Interviewer: The target is the lysozyme inhibitor LprI-like N-terminal domain-containing protein from Calotrichaceae.

Target sequence: MKLYLQISLLLLNGLLIWGTNTTPNLAQNTPKPVPQTLPPPNCKDPQTTRDTIECGRIAYREADKKLLSVYKQLQAKLGGTQKKRLITSHENWMKYRDSACAFESKMYEGGSLEPPTRISCYARVTTQRLRDLDVWLQELNRR

Starting minibinder: MKKIDLSKYSEPLLRAGRRYRNGEISYDEFKAAVRAILSGEDLDEAQVRAITYAVRRALAEEE

Predicted starting complex, target first:
């Protein structure tokens, strides 16, 4: 027996329950984060471990967001067996990234280079995957 | 067809998703967090994958 999980936007769509509950201002009453006053990291020429880690996080987040968008668009343009192949290959790629970056970072296990090596690997591998998938999105868009 | 109501798990799922988005946890760790948060559900791998994907999409839409 297969269980089909129907993904809904219920995670954020509690908004559709508006008007029946006047007590919980929880989301609206959450304090805004106070911006940090630390200088921005130097990503043009990283000088410190902090620079390397923060710049790696920025690069990884940007690449991951773009990759998620490209992946979503590819799924929408593909059907049948090719869509299934994309889903399978992308799942395997995420596992590959995790293990490959664990290998690289654990070369420095317990040392100060472990965290920056890990996040830099995530940023690099994710950026390359984005480039690889974007080739196919551009090809489908040309048609 | 069986549906799982994710609304009662939304805050811990979004916290796990933000850690993943920030590179603080791996994809395998994100999937493990989903299983731990929904420990009362009998999730297969496809369901865990679908939940992680939904959380990531929801976060991307928040900007």
């Amino acid at each position: 027996m297969k269980l089909y999980l129907q993904i809904s936007l219920l995670l954020l769509n509690g908004l559709l329950i508006w008007g029946t509950n006047t007590t919980p201002n929880l989301a609206q009453n959450t304090p805004k984060p106070v911006p940090q006053t630390l200088p921005p990291p130097n990503c043009k020429d990283p000088q410190t471990t902090r620079d390397t880690i923060e710049c790696g996080r920025i690069a990884y987040r940007e690449a991951d967001k773009k990759l998620l968008s490209v992946y979503k668009q590819l799924q929408a343009k593909l059907g049948g067996t090719q869509k299934k192949r994309l889903i399978t290959s992308h799942e395997n790629w995420m596992k590959y990234r995790d293990s490959a970056c664990a290998f690289e970072s654990k070369m420095y296990e317990g040392g100060s280079l472990e965290p920056p090596t890990r996040i830099s690997c995530y940023a690099r591998v994710t950026t390359q995957r984005l480039r690889d998938l974007d080739v196919w999105l551009q090809e489908l868009n040309r048609r | 067809m069986k549906k799982i109501d994710l609304s009662k798990y939304s805050e811990p799922l979004l916290r796990a998703g933000r850690r993943y988005r920030n590179g603080e946890i791996s994809y395998d760790e994100f999937k493990a967090a989903v299983r731990a948060i929904l420990s009362g559900e009998d999730l297969d791998e496809a369901q865990v994958r679908a939940i992680t994907y939904a959380v990531r999409r929801a976060l991307a839409e928040e900007e």

Designer: All structures and binding outcomes here are predictions, with no measurements behind them.

Interviewer: Should the binder mutant S26→Y + R49→H bind worse than the starting design?

Designer: Yes, it is predicted to be far worse. Originally, loop residue S26 rests against target D98, and R49 in helix 3 against target E91. The mutant has no reliable placement, so neither change can be singled out.

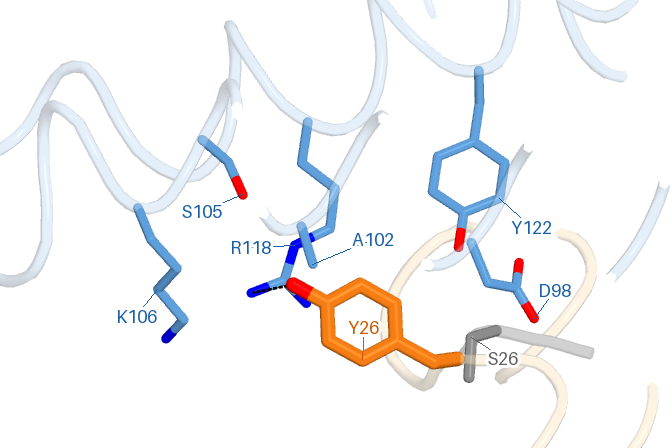
S26→Y near target D98, R118 and Y122, with the old side chain gray, the new one orange and target residues blue. Each close-up shows one of several predicted models, with close polar atoms joined by dashes; a bond that most other predictions lack is treated as absent in the text.

Interviewer: True or false: D44→L binds less tightly than the starting design.

Designer: True, as modelled. Neither side chain at this loop position holds a target contact, but the binder shifts. Its E63 gains a salt bridge to target R61, while its Y27 loses a hydrogen bond to target E91, perhaps the costlier effect.

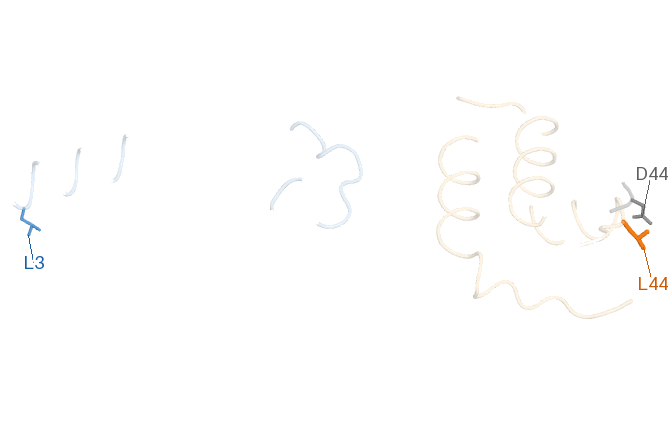
D44→L near target L3.

Interviewer: How do you rate N22→D + S26→D + Y53→L?

Designer: Neutral in the prediction, so the starting design stays. In helix 1, D22 turns a hydrogen bond with target R61 into a salt bridge. However, binder D26 puts negative charge beside target D98, and L53 in helix 3 keeps target Y71 but loses L68. These effects may cancel.

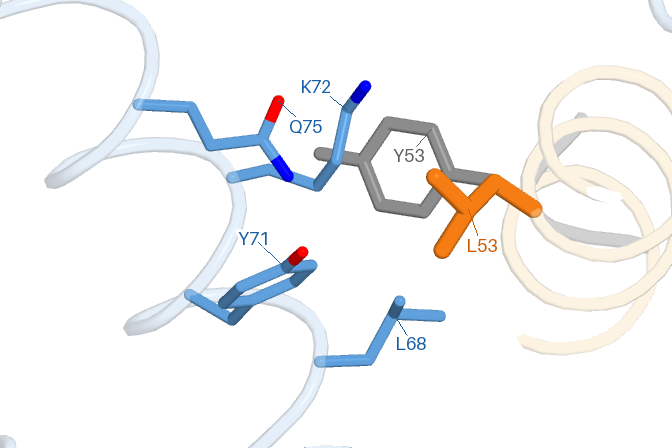
Y53→L near target L68, Y71, K72 and Q75.

Interviewer: Is A54→L likely to reinforce the interaction?

Designer: No, it is predicted to undermine it severely. A54 in helix 3 has no stable target contact, and the mutant cannot be placed with confidence. Leucine may be too bulky there, but the contacts give no explanation.

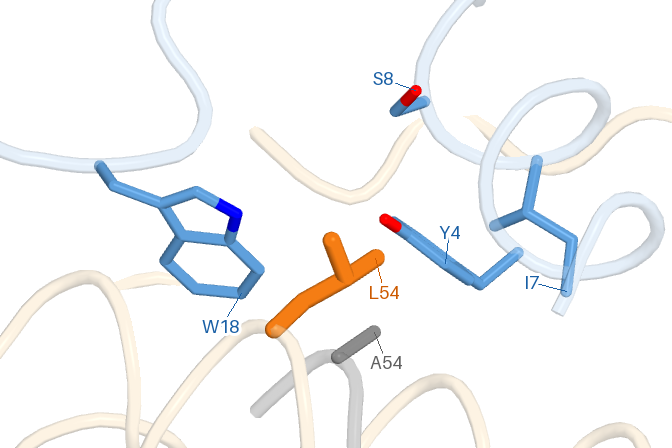
A54→L near target Y4, I7, S8 and W18.

Interviewer: Would the binder lose grip with S10→F + L13→M + E62→N?

Designer: Yes, its predicted grip loosens greatly, leaving no dependable pose. These positions, in a loop, helix 1 and helix 3 respectively, have no lasting target contacts to lose, so the cause is unclear.

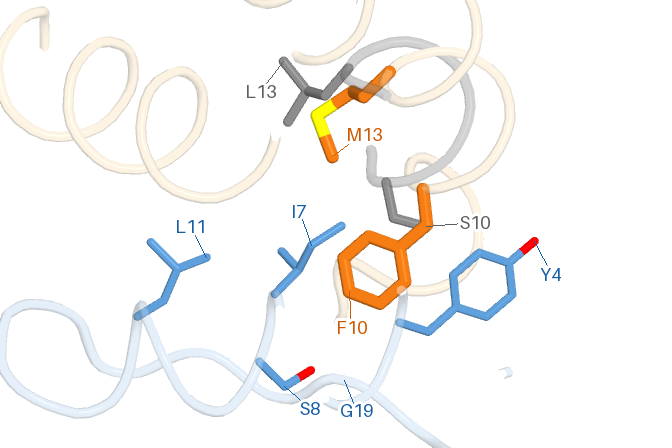
S10→F + L13→M near target Y4, I7, S8 and L11.

Interviewer: Should I4→H + L13→D + G23→S bind worse than the starting design?

Designer: Yes, far worse by prediction, with no trustworthy placement. Loop residue I4 only grazes target L5 and binder L13 has no steady partner, but loop residue G23 makes a backbone hydrogen bond with target R118. Glycine may permit a bend that serine resists, though that change is not isolated.

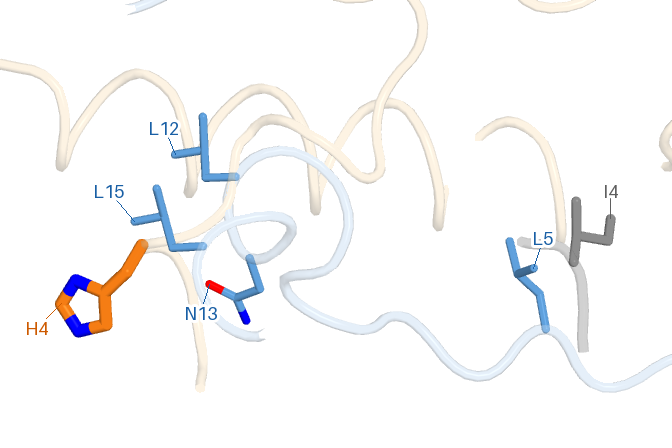
I4→H laid onto the earlier pose, near target L5, L12, N13 and L15.

Interviewer: True or false: S26→D + Y27→F + Q47→K binds less tightly.

Designer: True, according to the prediction. In helix 2, F27 keeps target M94 and the backbone bond to target D98, but lacks the hydroxyl to bond with target E91. Binder D26 again brings like charge to D98, and K47 in helix 3 gives up a faint touch on target L5. The lost bond and the repulsion are both plausible causes.

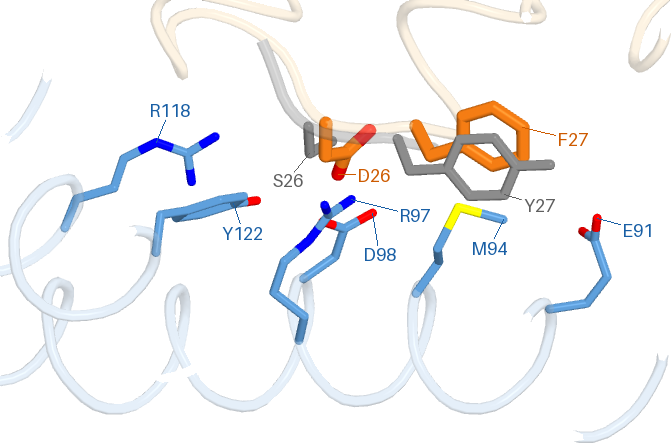
S26→D + Y27→F near target E91, M94, R97 and D98.

Interviewer: What is your rating of I4→W + R49→G?

Designer: Beneficial as computed, making this the best design so far. Binder W4 has no stable contact, and G49 hardly reaches target E91. The gain may come from a shifted pose, where binder Y20 adds a backbone hydrogen bond with target Y60, binder I51 meets target I7, and binder E63 pairs with target R61.

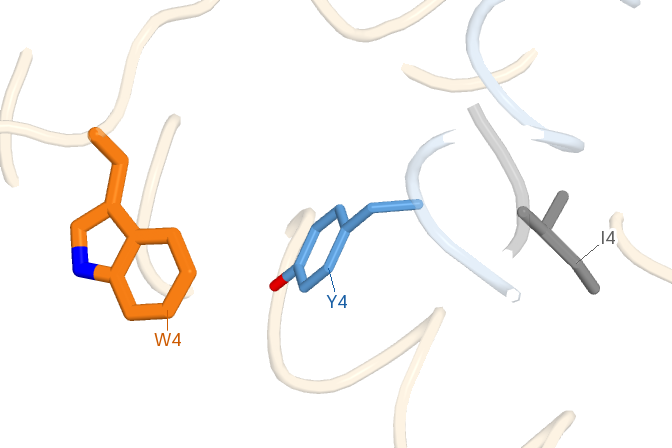
I4→W near target Y4, with the old binder laid onto the new pose.

Interviewer: Is Y20→W + L38→F + R56→I likely to strengthen that design's interaction?

Designer: No, a large loss is predicted, with no convincing pose. Y20 in helix 1 normally hydrogen-bonds to target Y60 and R97, while R56 in helix 3 pairs with target D64 and lies against L68. Tryptophan lacks the hydroxyl and isoleucine the charge, so either could matter. Loop residue L38 has no steady target partner.

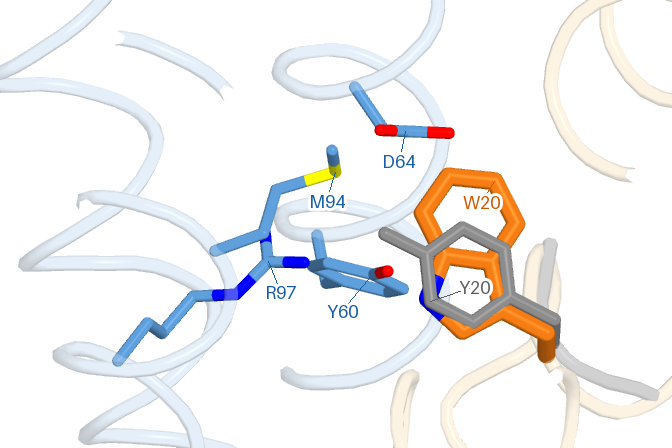
Y20→W laid onto the earlier pose, near target Y60, D64, M94 and R97.

Interviewer: Would I25→Q + S26→Q + R57→Y loosen the grip?

Designer: Yes, sharply in the model, and the binder sits differently. Its Q25 loses a light touch on target R118, while its Q26 settles against target D98. In helix 3, Y57 keeps target L68 and K72 and adds W18. These local contacts do not explain the loss.

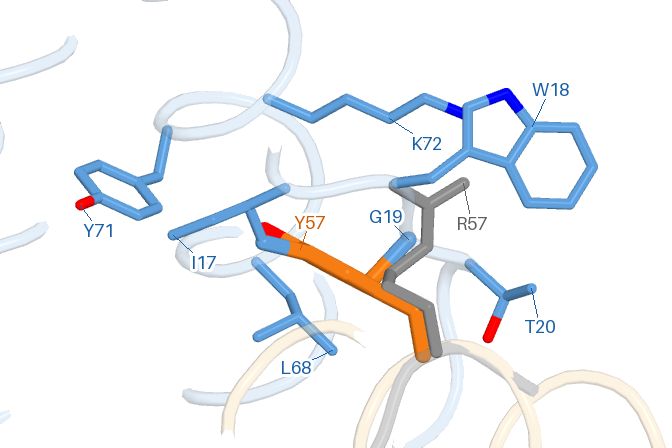
R57→Y near target W18, L68 and K72, with the old binder laid onto the new pose.

Interviewer: Should E24→D + E41→T + E63→L bind worse than the best design so far?

Designer: Yes, much worse binding is expected, and placement becomes uncertain. Among these loop residues, E24 brushes target R57 and R118, E41 leans on target L10, and E63 forms salt bridges with target R61 and K65. Leucine cannot make those bridges, which may contribute.

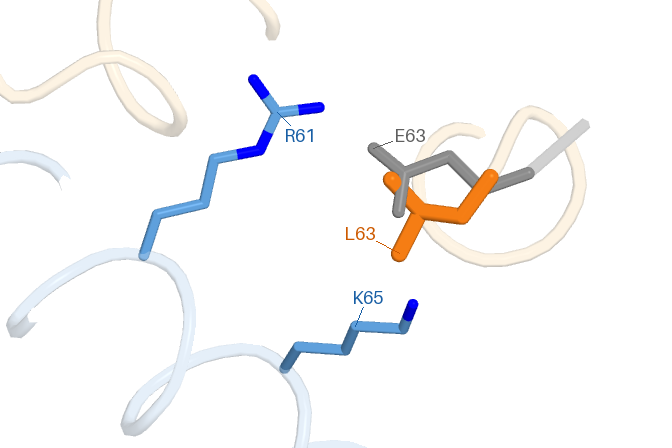
E63→L laid onto the earlier pose, near target R61 and K65.

Interviewer: True or false: R15→E + G49→R + R57→I binds less tightly.

Designer: False; it is predicted to bind more tightly, and all three changes carry forward. The restored R49 lies against target I87 and E91. Binder I57 stays on the hydrophobic target L68 and removes a positive charge beside target K72. Either could help, while E15 in helix 1, like the arginine before it, has no stable target contact.

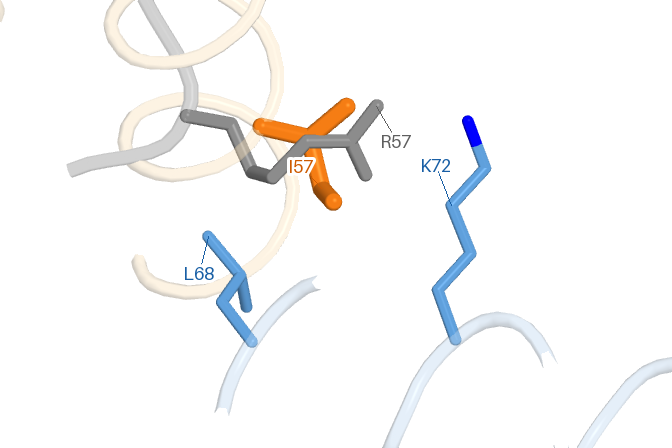
R57→I near target L68 and K72.

Interviewer: How does Y20→L + Y53→L + E63→D rate?

Designer: Very harmful, by prediction. Binder L20 loses the hydrogen bond to target R97. Binder L53 loses close packing against target L68 and Y71, plus a hydrogen bond that Y53 now makes to target Q75. The binder's shorter D63 reaches target K65 but no longer R61, and its K31 loses a salt bridge to target E91. The damage may be cumulative.

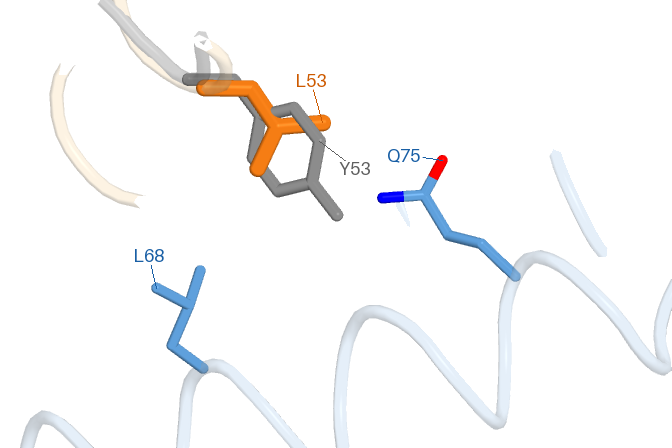
Y53→L near target L68 and Q75, with the old binder laid onto the new pose.

Interviewer: Is Y53→L alone likely to reinforce the interaction?

Designer: No, the computed interaction weakens. Leucine only skims target L68, Y71 and Q75, where tyrosine offers a broad ring and a hydroxyl, and binder E61 loses its salt bridge to target K72. The earlier neutral mutant containing L53 had no Q75 bond to lose and carried other changes, which may explain the difference.

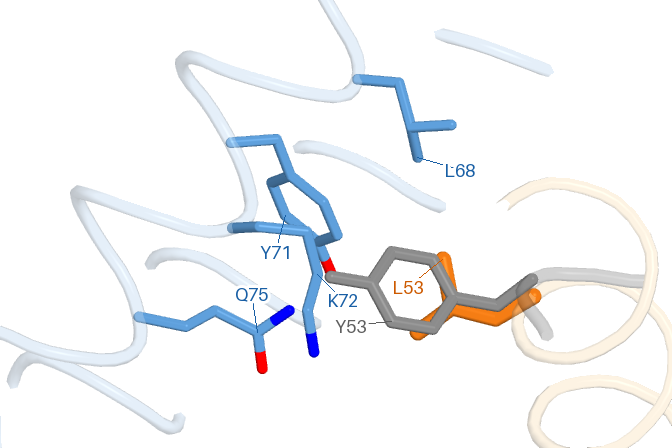
Y53→L near target L68, Y71, K72 and Q75.

Interviewer: Would the binder lose grip with R21→T + Y27→H?

Designer: Yes, its modelled grip loosens. Binder H27 keeps tyrosine's contacts with target E91, M94 and D98. In helix 1, T21 removes a like charge beside target R61 but also most of the packing there. Binder N22 gains a hydrogen bond to R61, while binder E63 loses that partner and binder D28 loses its backbone bond to target D98. Neither change can be blamed alone.

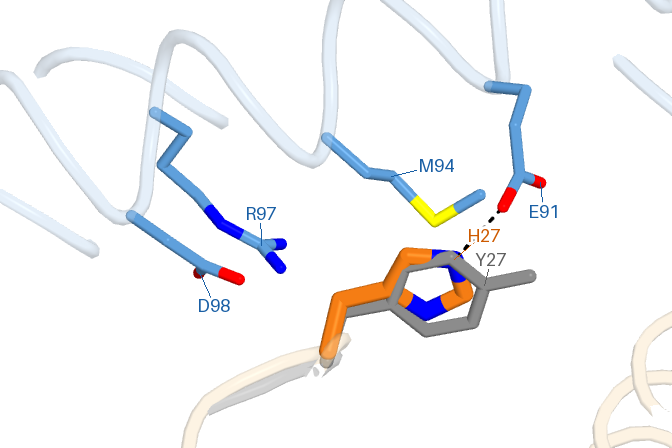
Y27→H near target E91, M94 and D98, with the old binder laid onto the new pose.

Interviewer: Should D28→H bind worse than the best design so far?

Designer: No, it is predicted to bind better, and it is kept. D28 in helix 2 makes a backbone hydrogen bond with target D98, bringing two negative side chains together. Histidine preserves the bond and probably relieves the repulsion.

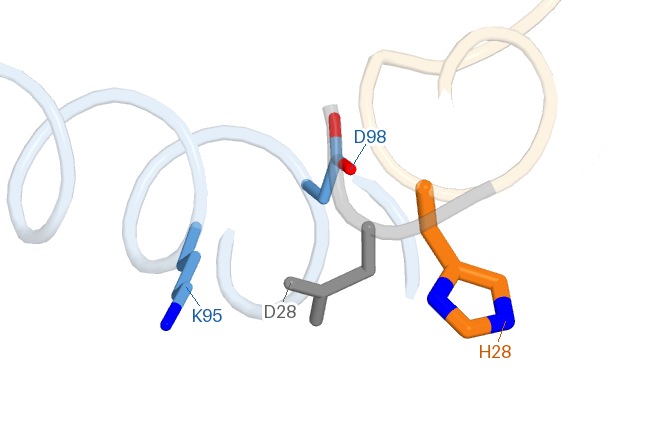
D28→H near target K95 and D98.

Interviewer: True or false: Y20→L + T52→M binds less tightly than that design.

Designer: True, by a wide predicted margin. Binder L20 loses the hydrogen bonds with target Y60 and R97, while position 52 in helix 3 has no firm contact either way. The binder also shifts, parting its K31 from target E91 and its R49 from target I87. Losing tyrosine seems the likelier cause, though it is not isolated.

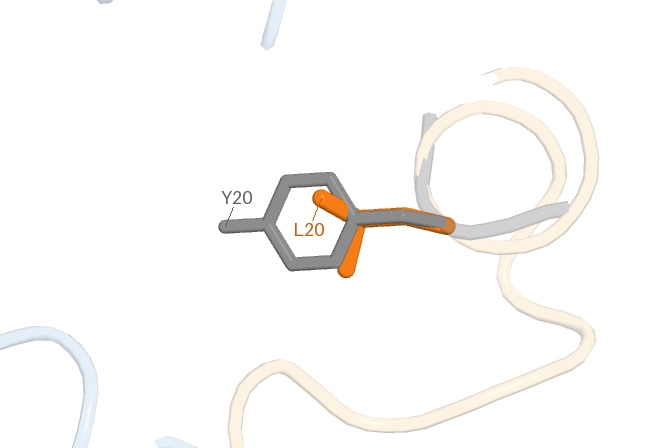
Y20→L, with the old binder laid onto the new pose.

Interviewer: How would you rate N22→D alone?

Designer: Neutral in the prediction, so it is not kept. Binder N22 only brushes target R57, Y60 and R61. Aspartate adds a backbone hydrogen bond with R57 and a salt bridge with R61, but the cost of stripping water from the charges may offset them.

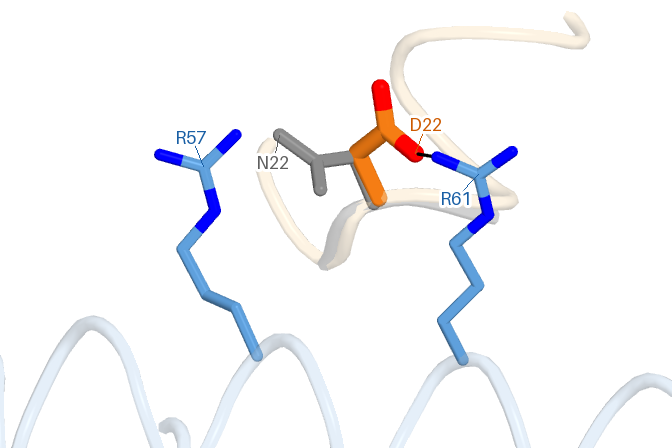
N22→D near target R57 and R61, with the old binder laid onto the new pose.

Interviewer: Which design is best overall?

Designer: The one carrying I4→W + R15→E + D28→H + R57→I, with R49 restored. It is predicted to bind far better than the start, with a confidently modelled interface.

Final sequence: MKKWDLSKYSEPLLEAGRRYRNGEISYHEFKAAVRAILSGEDLDEAQVRAITYAVRIALAEEE

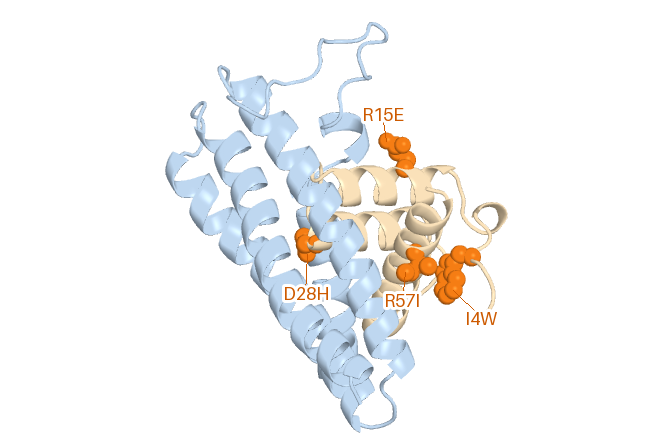
The final complex, with the target pale blue, the binder pale orange and side chains that differ from the start as orange spheres.

Interviewer: What does this target want from a binder?

Designer: The predictions favor tyrosines at binder positions 20, 27 and 53. Y20 bonds with target Y60 and R97, Y27 engages target E91, M94 and D98, and Y53 covers target L68 and Y71 while bonding to Q75. Only Y53 is supported by a single-change mutant.

They also favor complementary charges, with binder K31, R56, E61 and E63 facing target E91, D64, K72 and K65 respectively. The preferred design keeps G23 for a backbone bond with target R118, R21 against target R61, R49 against target I87 and E91, and hydrophobic I57 on target L68. Beside target D98, histidine suits binder position 28 better than an acid.

The predictions argue against swapping those tyrosines for leucine at 20 or 53, and against leucine at binder positions 44 and 54, even though neither holds a steady target contact.